Shaping a nanobody against a bacterial ferritin-like protein

The starting design is a nanobody, a single antibody domain with three binding loops, CDR1 to CDR3. It has no reliably predicted position on its target, a bacterial ferritin-like diiron domain-containing protein. All structures and binding effects here are computed, not measured, and may be mistaken.

Target sequence: MTDLNRVYADEWLAHFYFLHAAHMVSGINSEEIAEVFKKSAADELGHAGKIAERIIQLGGVPVAKIEDLANISHMSKVTFPRDTSDLKGFIKVFLEAERSAIDSYNELLKKTHQKDIVTHELIEHILEDEVADEEEFENLLG

Starting nanobody: QVQLVESGGGLVQAGGSLRLSCAASGSIDDVIYVGWYRQAPGKQRELVAAIFGEHKIKYADSVKGRFTLSRDNAKNTVYLQMNSLKPEDTAVYYCNVRLSRRYWGQGTQVTVSS

This is the structural model for those sequences.
């Protein structure tokens, strides 16, 4: 339960950070990168929704207050480049965040293995999406 | 540091088969995922097949039913059996494992002639 609320908070902060970055990036190729960040923001919102549904199904309560999301999340201290035209700098921030998310979901897979098959299947699905994002960002960094 | 050695690539005619192997220099028991990606000329690298967690195997839609991913844990080796090959399968195929970071092999060329 505590781990589900942590990844729930991570997904919400990731959603917010991707939207913020999509608005801030500038310069050559920034329109393409902004669209990538917008798509990632939408994906993270979808993940947050599925995790919230699972928390409720397990008899829990998803974190309700925005400040509590920030306090629980591993992503509360993300810092972006000051130069908004530093597109690779923005991508590197998210690549590190994706790698952290992958580690968190893998740990949750281990905890739910043979104990909670419904949560296990959900987390496997989300992990696939996070790995796809890791690959996309690595490709963009060349 | 894990090193990955790919083998089994080459030139094959359409409709043919190839089996790719990826041998890891160390244990891959704790990998988050392991599998194969490919990059065709002028395209971005794409997932072909991977094992996530303990049981889930994901295939790209374009290879479903034709490619089979398997793993031999005792040998730290991952295999990609590619059947019914098409010219559009022509690409460099990369073995990939994820531990603390993603590790890639050097790639093996697969060329499918019509």
């Amino acid at each position: 339960m505590t781990d589900l609320n942590r990844v729930y908070a991570d997904e919400w902060l990731a959603h917010f950070y991707f939207l913020h970055a999509a608005h801030m990036v500038s310069g050559i190729n920034s329109e393409e990168i902004a669209e990538v960040f917008k798509k990632s923001a939408a994906d993270e919102l979808g993940h947050a929704g599925k995790i919230a549904e699972r928390i409720i199904q397990l008899g829990g309560v998803p974190v309700a207050k925005i400040e509590d999301l920030a306090n629980i999340s591993h992503m509360s201290k993300v810092t972006f480049p000051r130069d908004t035209s530093d597109l690779k700098g923005f991508i590197k921030v998210f690549l590190e965040a994706e790698r952290s998310a992958i580690d968190s979901y893998n740990e949750l897979l281990k905890k739910t293995h043979q104990k909670d098959i419904v949560t296990h299947e959900l987390i496997e699905h989300i992990l696939e999406d996070e790995v796809a994002d890791e690959e996309e960002f690595e490709n963009l960094l060349g | 540091q894990v090193q990955l050695v790919e083998s089994g690539g080459g030139l094959v005619q359409a409709g043919g088969s190839l089996r790719l192997s990826c041998a890891a220099s160390g244990s891959i028991d704790d990998v988050i995922y392991v599998g194969w990606y490919r990059q065709a000329p002028g395209k971005q690298r794409e997932l072909v097949a991977a094992i996530f967690g303990e049981h889930k195997i994901k295939y790209a839609d374009s290879v479903k039913g034709r490619f089979t991913l398997s793993r031999d844990n005792a040998k730290n080796t991952v295999y990609l059996q590619m059947n019914s090959l098409k010219p559009e399968d022509t690409a460099v195929y990369y073995c990939n494992v994820r531990l603390s970071r993603r590790y890639w092999g050097q790639g093996t060329q697969v060329t499918v002639s019509s």

Residues are numbered sequentially along each chain, not by an antibody scheme. Each variant is made from the working design, the best so far, and compared with it.

Problem: What does R102Y do in the binder's CDR3?

Solution: The predicted effect is negative. An aromatic ring replaces a flexible, positively charged side chain, but neither version settles on the target, so no contact explains the drop.

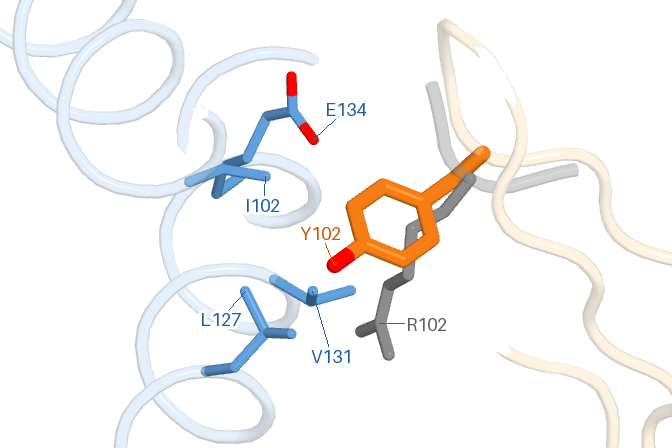
R102Y, with the old binder laid onto the new pose, shows the old side chain in gray, the new in orange and target Ile102, Leu127, Val131 and Glu134 in blue. Throughout, dashed lines are the polar contacts of just the one model drawn; a bond that most other predictions lack is treated as absent in the text.

Problem: How does K56V, in CDR2, compare?

Solution: The predicted effect is neutral. Trading a long, charged lysine for a small, branched valine leaves the binder's position just as uncertain, and the starting design stays.

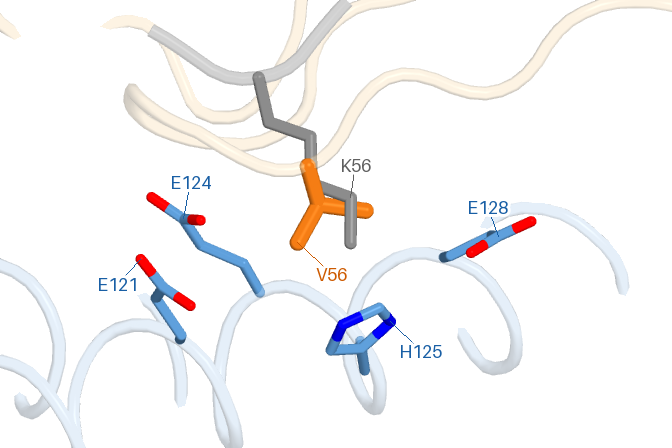
K56V is shown with target Glu121, Glu124, His125 and Glu128.

Problem: What comes of F52W/R101G?

Solution: Together they have a negative predicted effect. One enlarges a CDR2 ring and the other removes a charged CDR3 side chain. With no dependable pose before or after, the cause is unclear.

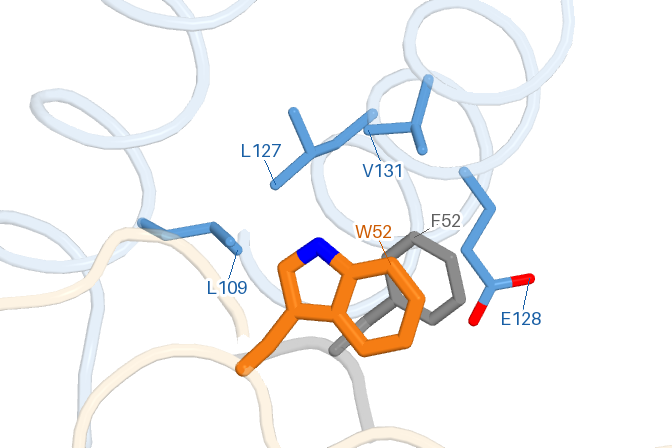
F52W is shown with target Leu109, Leu127, Glu128 and Val131.

Problem: What happens when K58E reverses a charge in CDR2?

Solution: The predicted effect is again negative. The target is rich in acidic residues and might repel an added glutamate, but this is a guess, since the binder still finds no definite position.

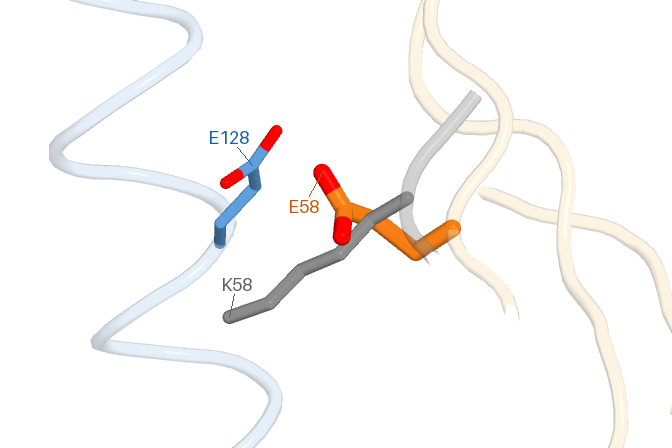
K58E is shown with target Glu128.

Problem: How does the binder respond to Y33Q in CDR1?

Solution: The predicted effect is positive. A well-defined pose appears, with the new Gln33 resting against target Val131. The slimmer, more flexible glutamine may fit where the tyrosine ring could not, letting the surrounding loops reach the target's helices. This variant becomes the working design.

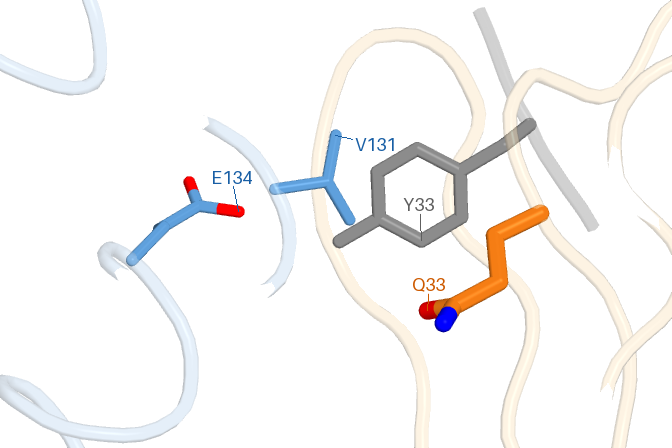
Y33Q is shown with target Val131 and Glu134.

Problem: What follows from R102I in CDR3?

Solution: The predicted effect is strongly negative. In the working design, binder Arg102 hydrogen-bonds to the backbone of target Val131, forms salt bridges with Glu134 and Glu138, and lies against Glu135 and Glu138. Isoleucine offers neither charge nor a side-chain hydrogen bond, and the pose dissolves. Since tyrosine also fared poorly here, this acidic patch seems to call for a long, positive side chain.

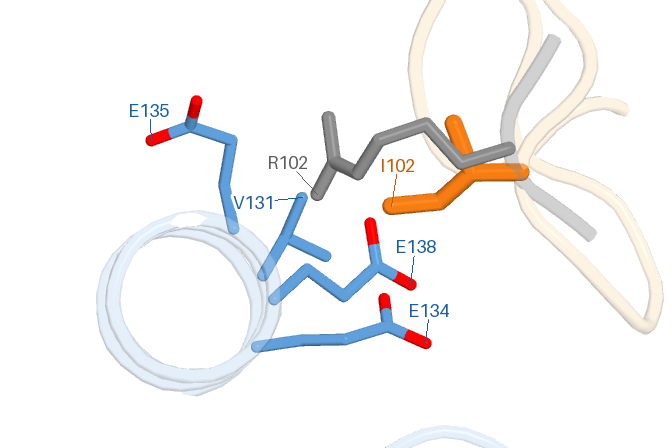
R102I is shown with target Val131, Glu134, Glu135 and Glu138.

Problem: How does I32A/F52L fare across CDR1 and CDR2?

Solution: The pair has a large negative predicted effect. Binder Ile32 lies against target Asn106 and Leu127, and Phe52 against Glu128. With both side chains made smaller, the binder no longer holds a clear position. Lost packing is a plausible cause, though the two mutations cannot be judged separately.

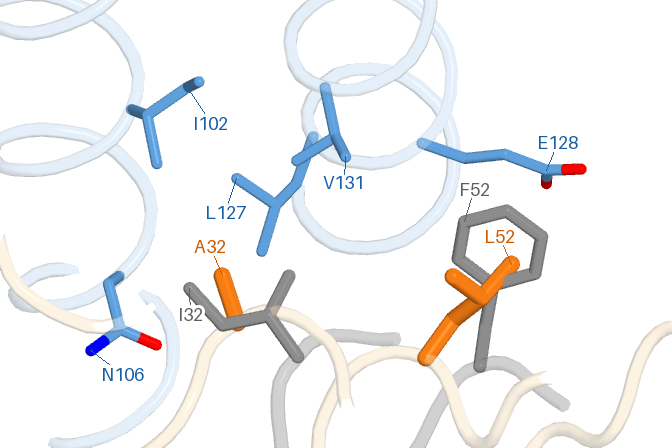
I32A/F52L is shown with target Ile102, Asn106, Leu127, Glu128 and Val131.

Problem: What is the result of R98K in CDR3?

Solution: The predicted effect is sharply negative. Binder Arg98 presses against target Ile102 and Glu134 and forms a salt bridge with the latter. Lysine keeps the charge, yet the pose is lost. This suggests that arginine's reach and broad, flat tip matter more here than charge alone.

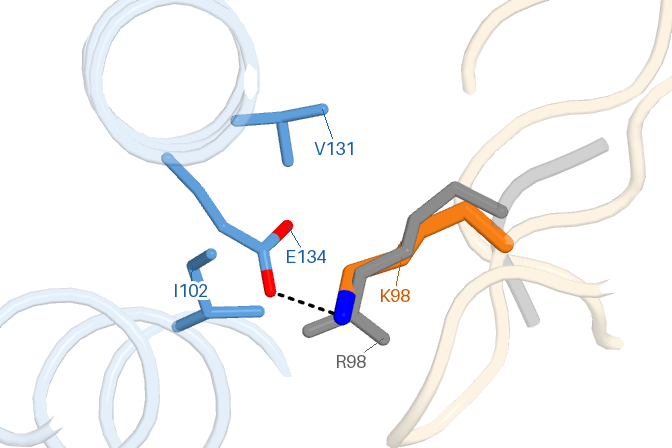
R98K is shown with target Ile102, Val131 and Glu134.

Problem: What does R98Y do at the same position?

Solution: Its predicted effect is positive. Tyr98 gives up the salt bridge but still lies against target Ile102 and Glu134, and its rigid ring probably covers that surface well. Nearby, target Glu138 changes partners, losing its salt bridge to binder Arg102 and gaining one to framework Arg45, along with a hydrogen bond from Trp104. The working design now carries Y33Q/R98Y.

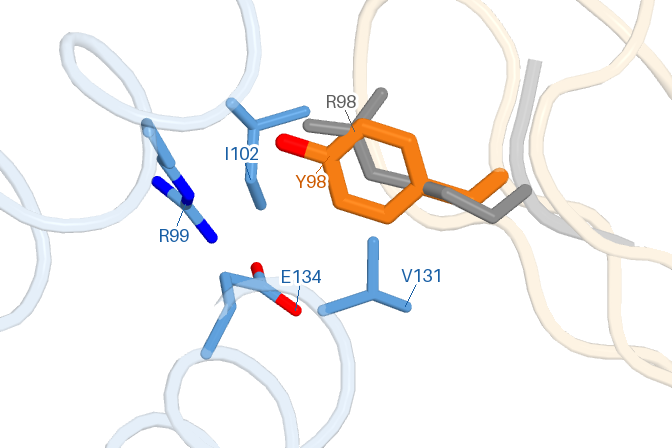
R98Y is shown with target Arg99, Ile102, Val131 and Glu134.

Problem: What changes with G53I/E54T in CDR2?

Solution: The combined predicted effect is positive. Neither original residue keeps a steady hold on the target. Now Thr54 sits against target Leu109 and Glu124 and hydrogen-bonds to Glu124, while Ile53 only grazes Asn106, Leu109 and Leu127. Binder Ile32 also gains contact with target Ile102.

Threonine, with both a methyl and a hydroxyl group, suits a spot where a leucine adjoins a glutamate, and removing Glu54 may ease charge repulsion. Neither mutation is tested alone, so they share the credit, and both join the working design.

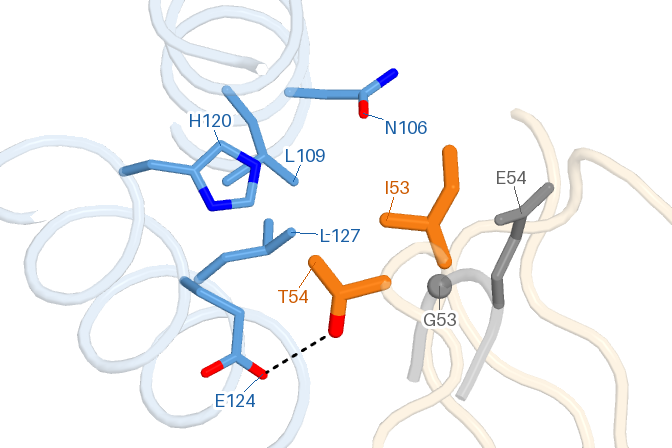
G53I/E54T, with the old binder laid onto the new pose, is shown with target Asn106, Leu109, His120, Glu124 and Leu127.

Problem: Where does Y98M in CDR3 lead?

Solution: To a strongly negative predicted effect. Methionine touches target Ile102 and Glu134 just as tyrosine does, although binder Ile32 loses its contact with Ile102. So small a change in contacts does not fully explain the drop. A thin, flexible chain may simply fill this space less well than a ring.

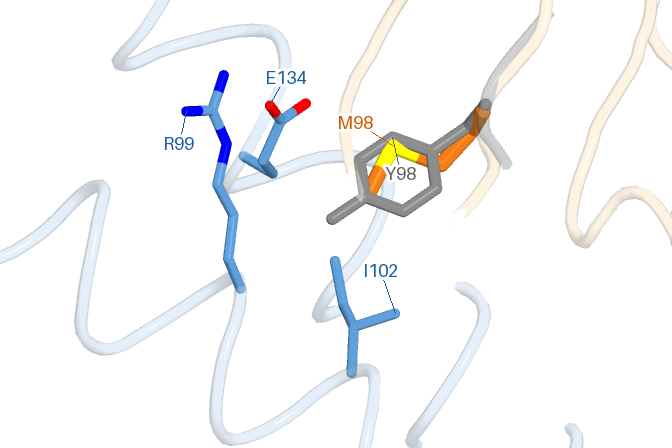
Y98M is shown with target Arg99, Ile102 and Glu134.

Problem: And what about Y98A?

Solution: The predicted effect is heavily negative. Alanine's lone methyl group presumably cannot span target Ile102 and Glu134 as the tyrosine ring does, and the binder's placement becomes uncertain.

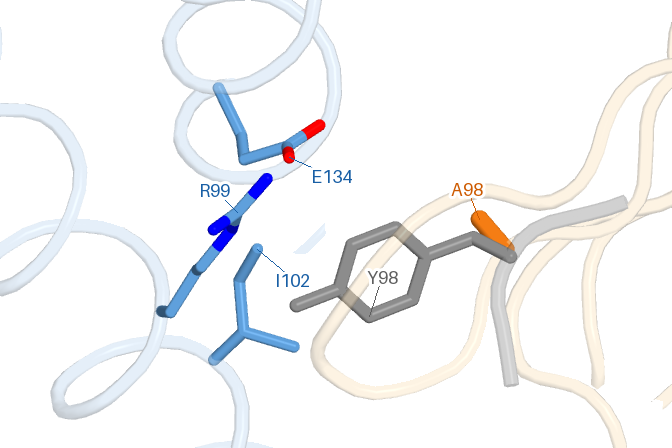
Y98A is shown with target Arg99, Ile102 and Glu134.

Problem: What does Q33L/T54D do in CDR1 and CDR2?

Solution: The predicted effect is negative by a wide margin. Binder Gln33 had rested on target Val131, and Thr54 on Leu109 and Glu124, but no reliable pose remains. Aspartate would put a negative charge beside Glu124, where threonine makes a hydrogen bond, and branched leucine may fit less well than glutamine. Either or both could be responsible.

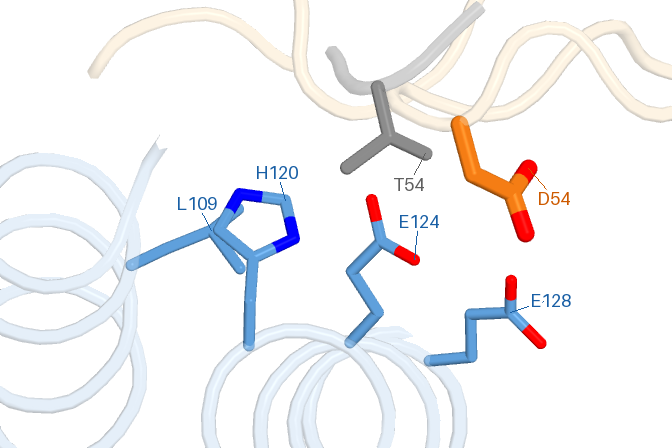
T54D is shown with target Leu109, His120, Glu124 and Glu128.

Problem: How does F52M play out in CDR2?

Solution: The predicted effect is roughly neutral. Binder Phe52 lies against target Glu128 and Val131, whereas methionine keeps only the Glu128 contact. A sizeable nonpolar side chain appears to be enough here, aromatic or not. With no clear gain, the working design retains Phe52.

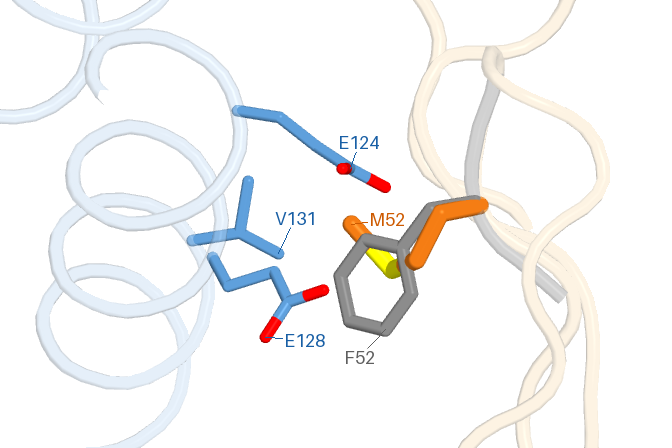
F52M is shown with target Glu124, Glu128 and Val131.

Problem: What happens with F52S?

Solution: This time the predicted effect is strongly negative. Small, polar serine leaves target Glu128 and Val131 and only brushes Glu124. Binder Ile32 also loses target Ile102, and Thr54 loses Leu109. Bulk at position 52 therefore seems to support the packing of both CDR1 and CDR2.

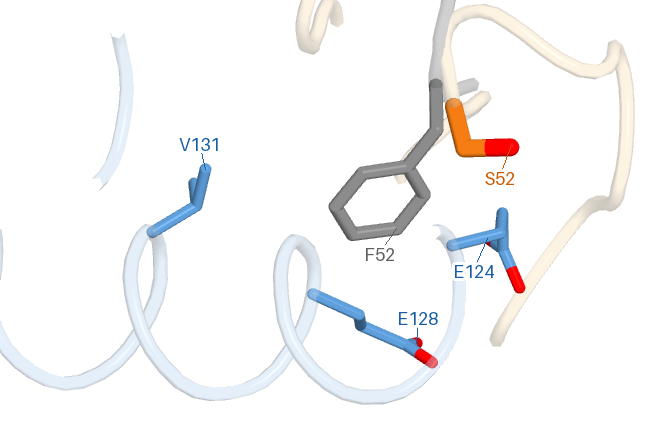
F52S is shown with target Glu124, Glu128 and Val131.

Problem: What is the outcome of Y98S in CDR3?

Solution: A large negative effect is predicted. Serine keeps a hydroxyl group but lacks the ring that meets target Ile102 and Glu134, and the binder has no settled position. As with alanine, the side chain is probably too short.

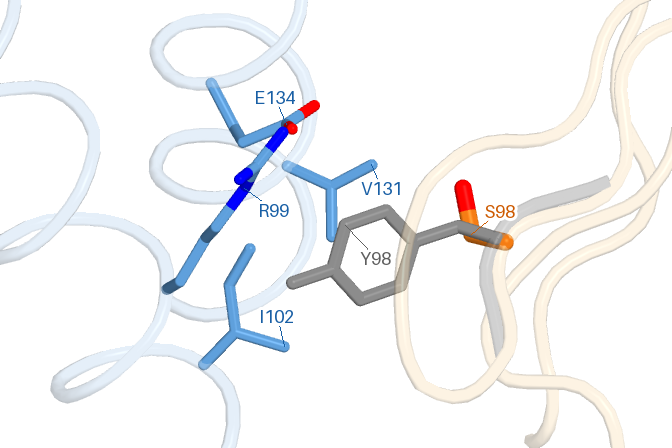
Y98S, with the variant laid onto the earlier design's pose, is shown with target Arg99, Ile102, Val131 and Glu134.

Problem: How does F52I/Y98V, spanning CDR2 and CDR3, turn out?

Solution: The predicted effect is steeply negative. Shorter, branched side chains replace the rings that meet target Glu128 and Val131 on one side and Ile102 and Glu134 on the other, and the pose is lost. Valine's size fits the pattern at position 98, but isoleucine's share cannot be separated.

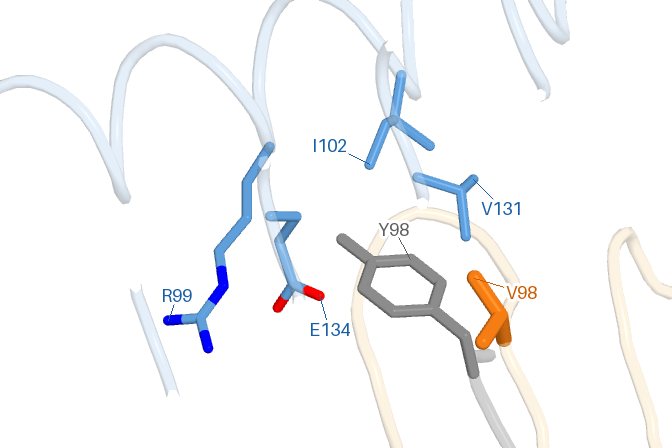
Y98V is shown with target Arg99, Ile102, Val131 and Glu134.

Problem: What does Y98R, a return to the original residue, do now?

Solution: The predicted effect is negative, though less so than for methionine, alanine or serine. Arginine keeps the packing on target Ile102 and Glu134 and restores the Glu134 salt bridge. Binder Lys58 also pairs with target Glu128, and Arg102 with Glu138. However, binder Arg45 loses Glu138, and Ile32 lifts away from target Ile102 and Leu127. The added charge pairs apparently do not make up for the lost packing.

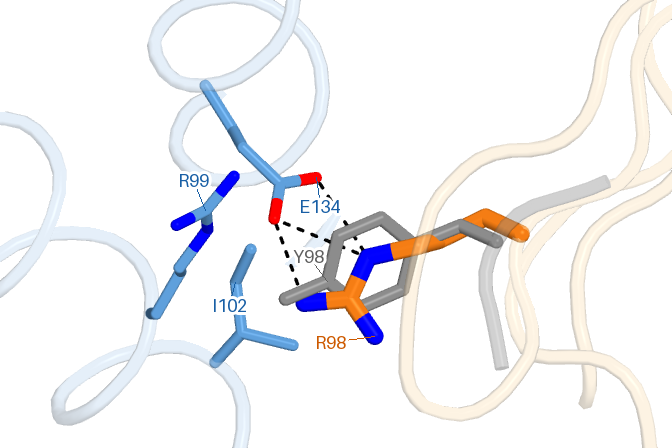
Y98R is shown with target Arg99, Ile102 and Glu134.

The best design overall carries Y33Q/G53I/E54T/R98Y. Its predicted binding is far better than that of the starting design, and its interface is modelled with confidence.

Final nanobody: QVQLVESGGGLVQAGGSLRLSCAASGSIDDVIQVGWYRQAPGKQRELVAAIFITHKIKYADSVKGRFTLSRDNAKNTVYLQMNSLKPEDTAVYYCNVYLSRRYWGQGTQVTVSS

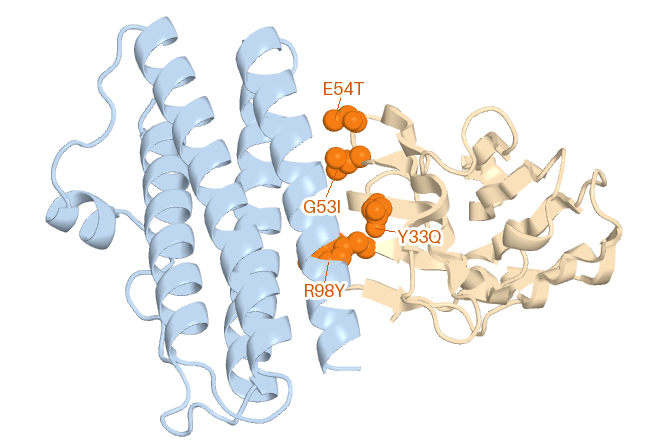
The final complex shows the target in pale blue and the binder in pale orange, with side chains that differ from the start as orange spheres.

What this target wants, according to the predictions, is close packing on a helical face where Ile102, Leu109, Leu127 and Val131 lie among glutamates. Binder position 98 favors a large side chain with a flat end, tyrosine ahead of arginine, over target Ile102 and Glu134. Position 52 favors nonpolar bulk, phenylalanine or methionine, against target Glu128. Glutamine is preferred to tyrosine at position 33, beside target Val131. Binder Ile32 covers target Ile102, Asn106 and Leu127, and the Ile53 and Thr54 pair extends the interface to Leu109 and Glu124.

Around that packing, the predictions favor positive charges and hydrogen-bond donors facing the glutamates, notably binder Arg102, which reaches target Glu134 and the Val131 backbone. Binder Lys56 pairs with target Glu124 and Glu128, though its value is untested in a settled pose. The framework takes part too: Tyr37, Arg45 and Trp104 meet target Glu135, and the last two also reach Glu138.

The predictions argue against small or thin side chains at binder position 98, serine at 52, and tyrosine or isoleucine at 102. More tentatively, they discourage acidic residues at 54 and 58. A salt bridge gained at the expense of packing appears to be a poor trade on this surface.